Side-chain swaps in a minibinder modelled against an Aspergillus DUF6924 protein

Target, a DUF6924 domain-containing protein from Aspergillus (possibly a single domain of it): MSLIPIICTHEVSPTVITSILSTAYEASSKIDSPPSLILIMTADAAELQKYTEDSVTMPPVESLQYPFLGWDIGKIAEFLQEDASETVVDYTTFLVADEKTASDEDTLLLIYSIEDSLESIRLCASYANSQAVSVSIATTDVGELWSLADEDGVYRGGPQRPPPRKGGEAPRKQL

Starting minibinder, 77 residues: GEEEIKREIRALRKEAPEVKEEALGYRREIIRRGDDTSPETQYAKDMYMALLVKAFNLKMAAATLRAILRALREAAQ

Predicted starting complex, target first:
């Protein structure tokens, strides 16, 4: 079993990360999806090798280290491909806690990366565990999530009723 | 030894994303075809499921090898 990394590129507080993890795992428990996320607090390859399948991050998170502050997504993807590929840490699917995470306290950016291709979708907390797992095991993909995202670009479970643009299929965004 | 196990873990971890990409190719075809009951759509569904099982088995094999590697390291102190 692979653990899906959470990478903080901004100083997102332990309280916010705890709230996001608690929300994600509570929602996932309702569909029997086990906690599968790991907060990465080191850029040292030797430390990544020490993680096991039991190294899942469980709330509360009491302290954080931020070795990835200001990293762009491409640099993170390269790091994971080089240093996590032989570990329990998934290197093609990861979550980023960024500046928007710090401000809205409820969303993470999901990245799917293979070779030189990157796709992303922002997830609300309740879907962070289940949808990251689904993308990591190919039971959904980023394009499907994006097609179901709200107008603000955040996936919150998809439309629960018909879109408001009935009759003439208006795009999610009008212009 | 340890080096052979590490090399095998690396190979399994490299192959699994490739298998997942192939599976996603078939998934995208299934979605594009919609409620099509054609033999081509059924073939894509069968391939998708087979590739998901293969990717899962590659991941489980890698996890087993990681557990063996840990046990060997612990025994060596």

The site took in the target's loop from S85 to T92, its stretch from S136 to E144, the strand residues Y112 and I114, and a loop carrying T52 and E53. Binder helix 1 ran from target E86 to target E144, while helix 2 reached target A138 and E53. Binder arginines paired with the acidic target residues E53, E86, D141 and E144.

All structures and binding outcomes here were computed from models, and none was measured. Each trial applied several swaps to the parent sequence, meaning the best design up to that point.

In trial 1, the predicted verdict on R13→Q + L52→M + A63→L was greatly reduced binding. Binder R13, on helix 1, had hydrogen-bonded to target S2 and the backbone of target A84, S85, T87 and V89. Glutamine is shorter and neutral, and probably could not fill that role. On binder helix 2, L52 had rested against target A138, and A63 had grazed target M1 and E53. The variant could not be placed reliably, so its contacts were unknown.

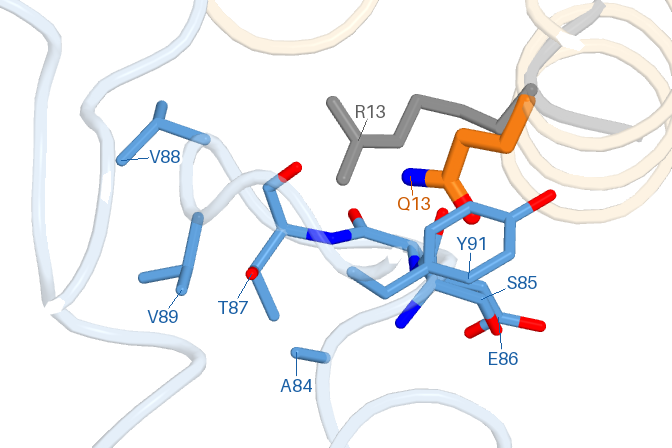
R13→Q overlaid on the parent's pose near target A84–V89 and Y91, with the old side chain gray, the new one orange and target residues blue. Only one of the repeated predictions is pictured each time, with dashes for its possible hydrogen bonds; the discussion ignores those that don't recur across predictions.

In trial 2, the R13→E + E21→R + L52→Y variant was expected to bind far less tightly than the parent sequence. Again no dependable pose emerged. Glutamate cannot donate hydrogen bonds to backbone carbonyls as binder R13 can. The other swaps reversed the charge of binder E21, which had hydrogen-bonded to target Y112, and put a bulky ring where leucine had met target A138. Any of these could have contributed.

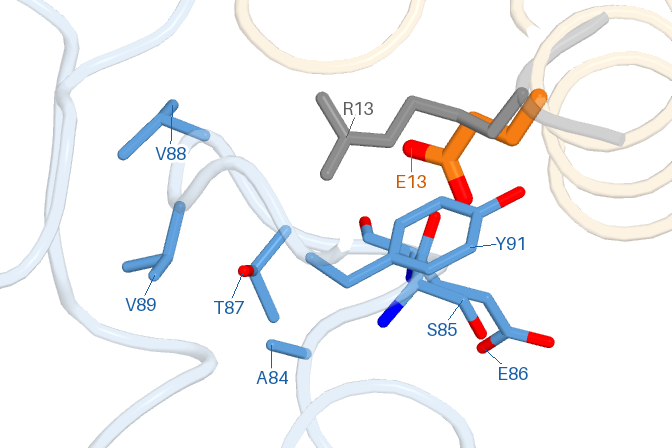
R13→E overlaid on the parent's pose near target A84–V89 and Y91.

In trial 3, the modelled interface of the E2→M + K6→A + K59→D variant bound much better. Binder position 2 had no lasting target contact before or after, and position 6 only brushed target E86 in both forms. On helix 2, binder K59 gave up its hydrogen bond to the backbone of target S136, and the aspartate found no steady partner. These contacts did not explain the gain. All three swaps were carried forward in the new parent sequence.

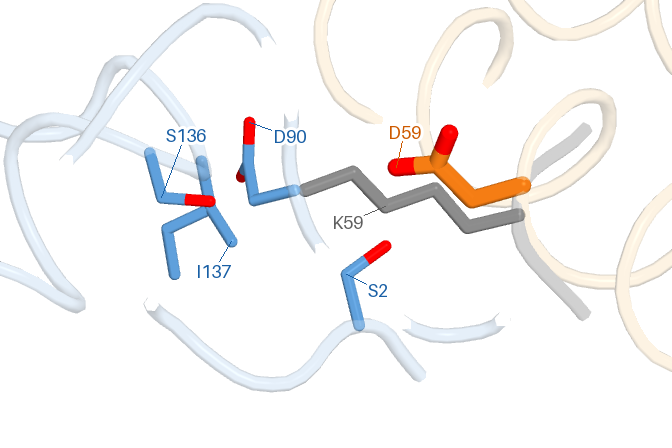
K59→D with target S2, D90, S136 and I137.

In trial 4, when Y48→A + R70→K was introduced, the predicted complex was much weaker. On binder helix 2, Y48 lost its hydrogen bond to the backbone of target A138. Binder R70 had lain against target T52 and formed a salt bridge with E53, whereas lysine only grazed target Q49 and K50, suggesting that charge alone was insufficient. Binder R27 and I31 also stopped packing against target E144, and a new salt bridge from binder R73 to target E86 did not compensate.

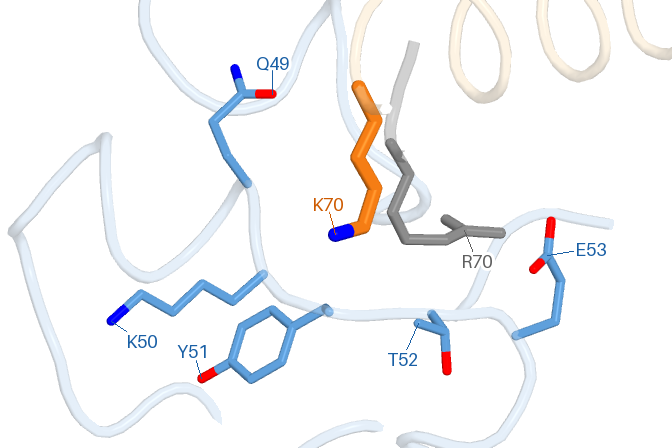
R70→K with target Q49–E53.

In trial 5, the computed affinity conferred by K14→R + I31→E + L52→D trailed far behind that of the parent sequence. The variant had no trustworthy pose. Binder K14 had only skimmed target Y91, but I31 had packed against target E144 and L52 against target A138. The new carboxylates would plausibly face a like charge at the former and a nonpolar methyl group at the latter.

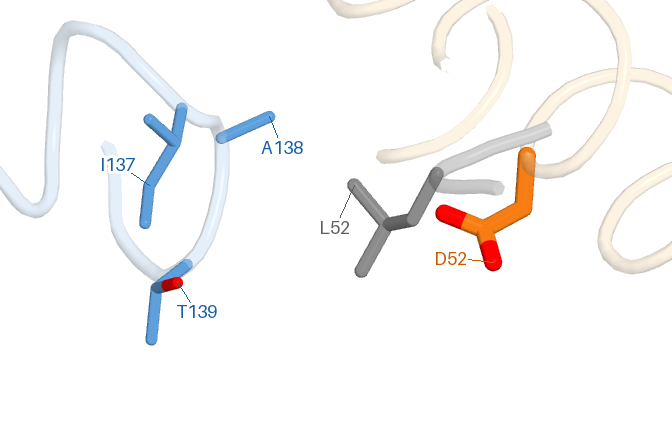
L52→D with target I137, A138 and T139.

In trial 6, the predicted verdict on I9→K + R28→Y + R66→K was sharply reduced binding. The binding mode was unresolved. Binder I9 had packed against target E86, and binder R28 had formed a salt bridge with target D141, which tyrosine cannot do. Binder R66, on helix 2, had paired with target E53, lain along target E86–V88 and hydrogen-bonded to the T87 backbone. Lysine keeps the charge but lacks the flat guanidinium group that may allow this combination.

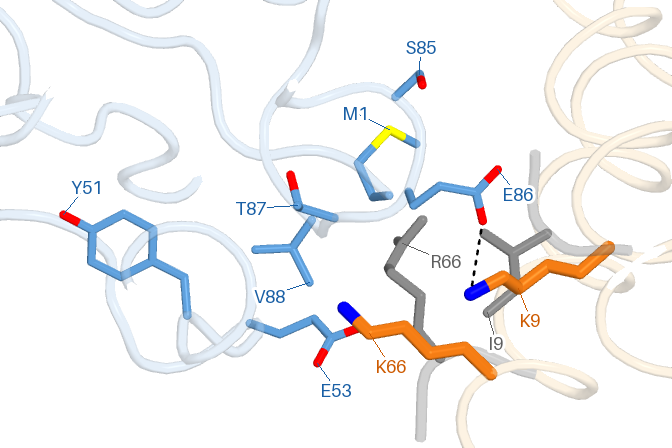
R66→K and I9→K with target M1, Y51, E53 and S85–V88.

In trial 7, the R27→H + R70→S variant was expected to bind much less tightly than the parent sequence. Binder R27, on helix 1, had made a salt bridge with target E144 and a hydrogen bond to the backbone of target T139. Histidine, shorter and mostly neutral, offered only a hydrogen bond to E144. Serine at binder position 70 no longer held target T52 or E53. Losing ion pairs at both ends of the site was a likely cause.

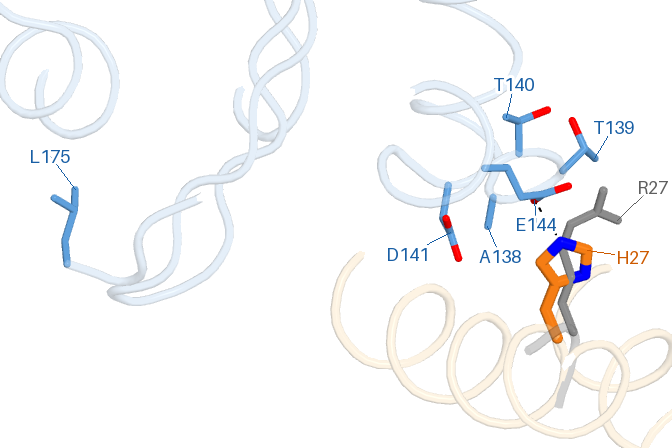
R27→H with target A138–D141, E144 and L175.

In trial 8, the modelled interface of the R27→T + D35→E + R66→M variant bound far worse. Threonine at binder position 27 lost target T139 and E144. Methionine at position 66 still lay along target E86–V88 but made neither the E53 salt bridge nor the T87 backbone hydrogen bond, so it replaced only arginine's packing. The swap at binder loop position 35 removed a marginal contact with target L175. The lost polar contacts probably mattered more.

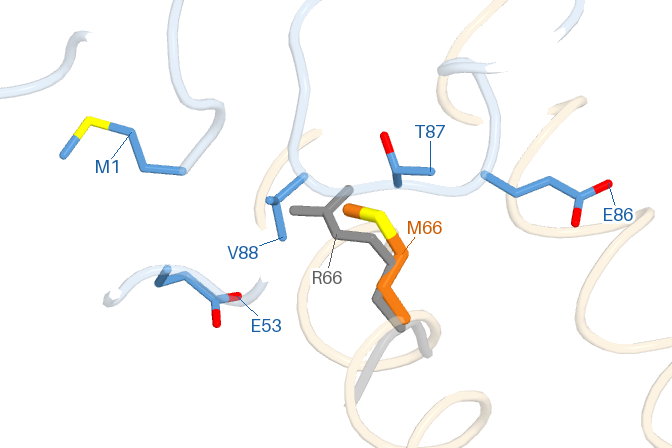
R66→M with target M1, E53 and E86–V88.

In trial 9, when P17→I + L69→Q was introduced, the predicted complex was tighter. Binder P17 had packed against target T92 in the parent sequence, and isoleucine covered both target Y91 and T92. Its branched nonpolar side chain suits an aromatic neighbor, and removing proline may also have steadied helix 1. Binder position 69, previously without a steady contact, now brushed target E86. Binder R13 added hydrogen bonds to target S2 and the A84 backbone while losing a backbone bond to Y91, and binder E18 no longer sat near the like-charged target E115. Neither swap was tested alone, and both joined the parent sequence.

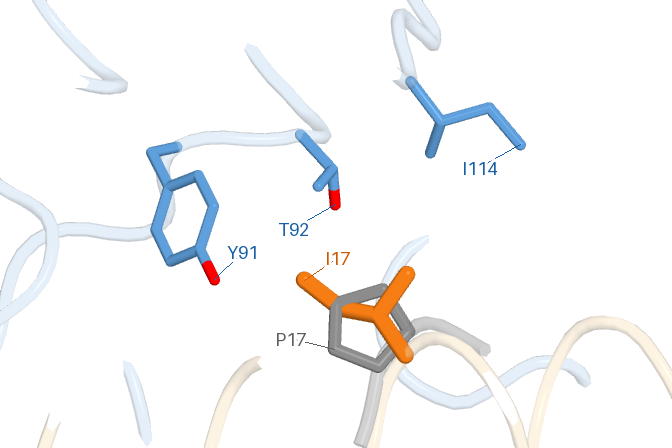
P17→I with target Y91, T92 and I114.

In trial 10, the computed affinity conferred by R27→N + R66→D fell far short of that of the parent sequence. No reliable pose was found. The two binder arginines had paired with target E144 and E53, respectively. Asparagine is short and uncharged, and aspartate would be expected to repel E53.

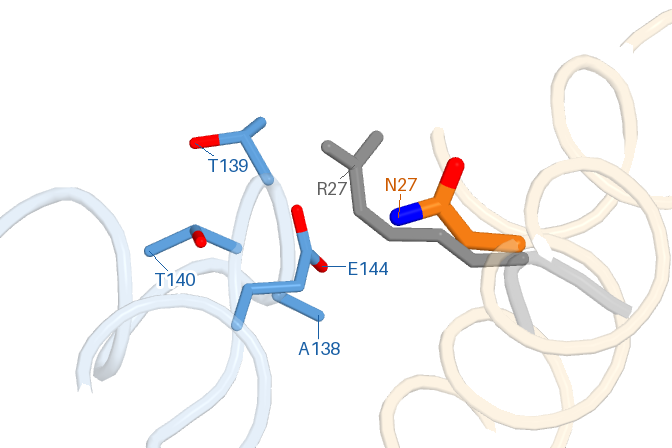
R27→N overlaid on the parent's pose near target A138–T140 and E144.

In trial 11, the predicted verdict on R27→E + I31→V + R66→K was greatly reduced binding. The variant's placement was uncertain. Glutamate at binder position 27 would turn attraction to target E144 into repulsion, and valine at 31 offers less surface to that same residue. Lysine at 66 retained a positive charge for target E53, but its own effect could not be separated.

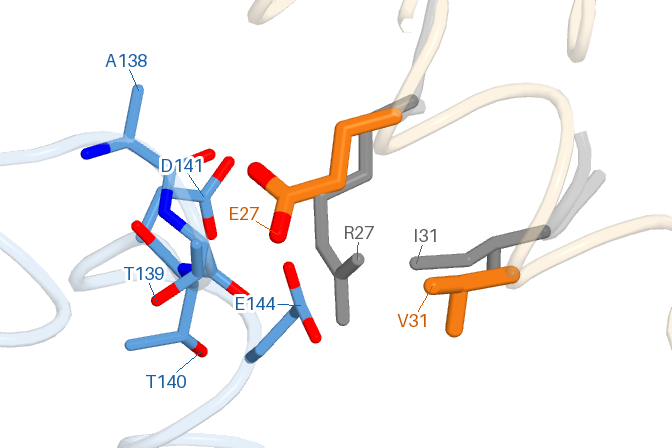
R27→E and I31→V overlaid on the parent's pose near target A138–D141 and E144.

In trial 12, the R28→M + Y48→A + R70→A variant was expected to bind far less tightly than the parent sequence. Methionine at binder position 28 merely grazed target D141, where arginine had formed a salt bridge. The alanines lost the hydrogen bond to the backbone of target A138 and the contacts with target T52 and E53. Each swap removed a polar interaction, and the losses may have added up.

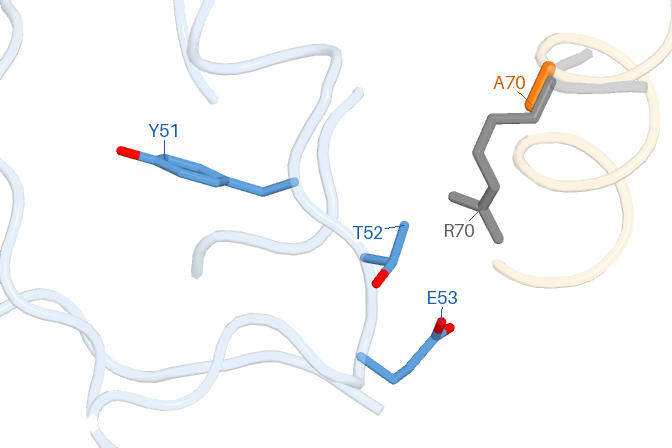
R70→A with target Y51, T52 and E53.

In trial 13, the modelled interface of the Y48→D + A63→P variant bound worse. Aspartate at binder position 48, short and lacking a donor, lost the hydrogen bond to target A138. Proline at 63 packed against target E53, which alanine had only brushed, and binder K20 gained packing against target I137. The missing bond or proline's strain on helix 2 may have outweighed these additions.

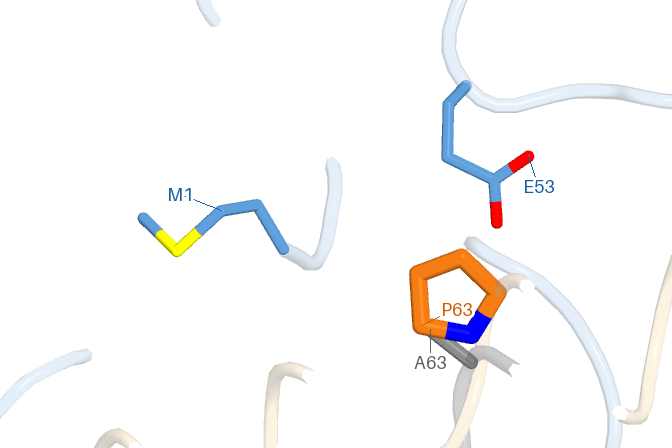
A63→P with target M1 and E53.

In trial 14, when Y48→F + R66→H + R70→K was introduced, the predicted complex was weaker. Without the hydroxyl, binder F48 only skimmed target A138 and T139. Binder H66 still packed against target T87 and V88, and binder K70 against target T52, but neither paired with target E53. Binder R27 also lost its hydrogen bond to target T139. Similar side chains thus preserved some packing but not the polar contacts, which probably accounted for the decline.

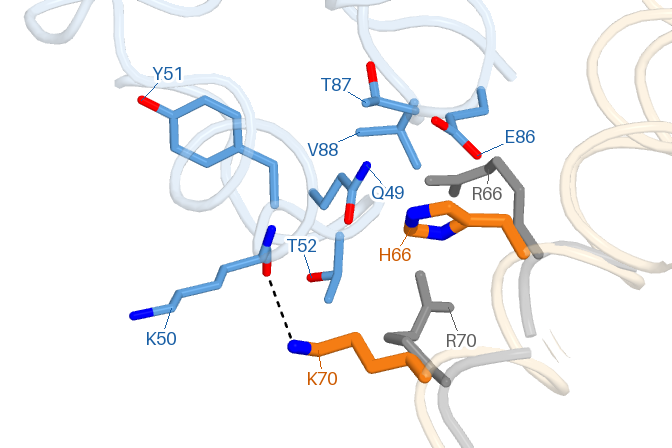
R66→H and R70→K with target Q49–T52 and E86–V88.

In trial 15, the computed affinity conferred by R13→Y + L24→H + R28→K lay far below that of the parent sequence. Tyrosine at binder position 13 only grazed target S2, T87 and V88, making none of arginine's hydrogen bonds. Binder L24 had packed against target A138 and D141, whereas histidine met target Y112, V135 and A138 and hydrogen-bonded to the V135 backbone. Binder K28 kept the salt bridge to target D141 and added one to E119. With those positions still engaged, the loss of R13 was the likeliest cause.

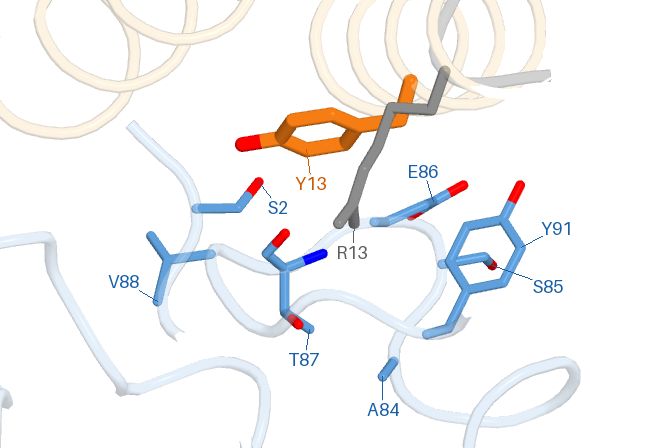
R13→Y with target S2, A84–V88 and Y91.

The best design carried E2→M + K6→A + K59→D + P17→I + L69→Q and was predicted to bind far better than the starting minibinder.

Final sequence: GMEEIAREIRALRKEAIEVKEEALGYRREIIRRGDDTSPETQYAKDMYMALLVKAFNLDMAAATLRAIQRALREAAQ

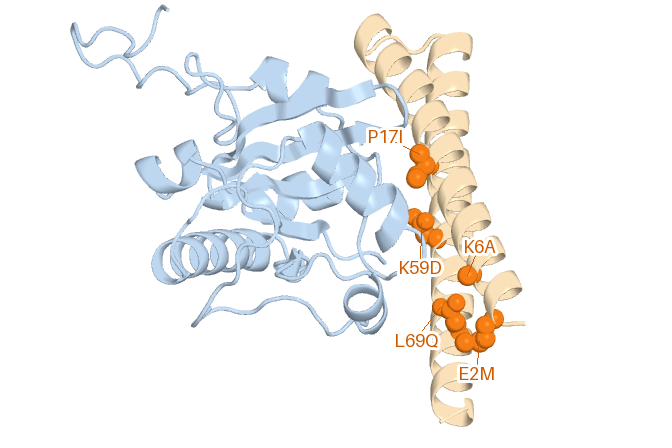
The final complex, with the target pale blue, the binder pale orange and side chains that differ from the start as orange spheres.

The predictions favored long, positively charged hydrogen-bond donors against this acidic site, although no swap was tested alone. On the binder, that meant R13 for the backbone of target A84–V89, R27 for target T139 and E144, R66 and R70 for target E53, and a positive residue at 28 for target D141. They also favored binder Y48, with its hydroxyl for the backbone of target A138, and aliphatic side chains at 17 for target Y91 and T92, at 24 and 52 for target A138, and at 31 for target E144. Binder R10, K20 and E21 completed the main contacts with target E86, S136 and Y112, while the bond made by binder K59 appeared dispensable. The models argued against shortening, neutralizing or reversing the interface arginines, assuming that lysine can stand in at 66 or 70, placing carboxylates at 31 or 52, and removing the hydroxyl at 48.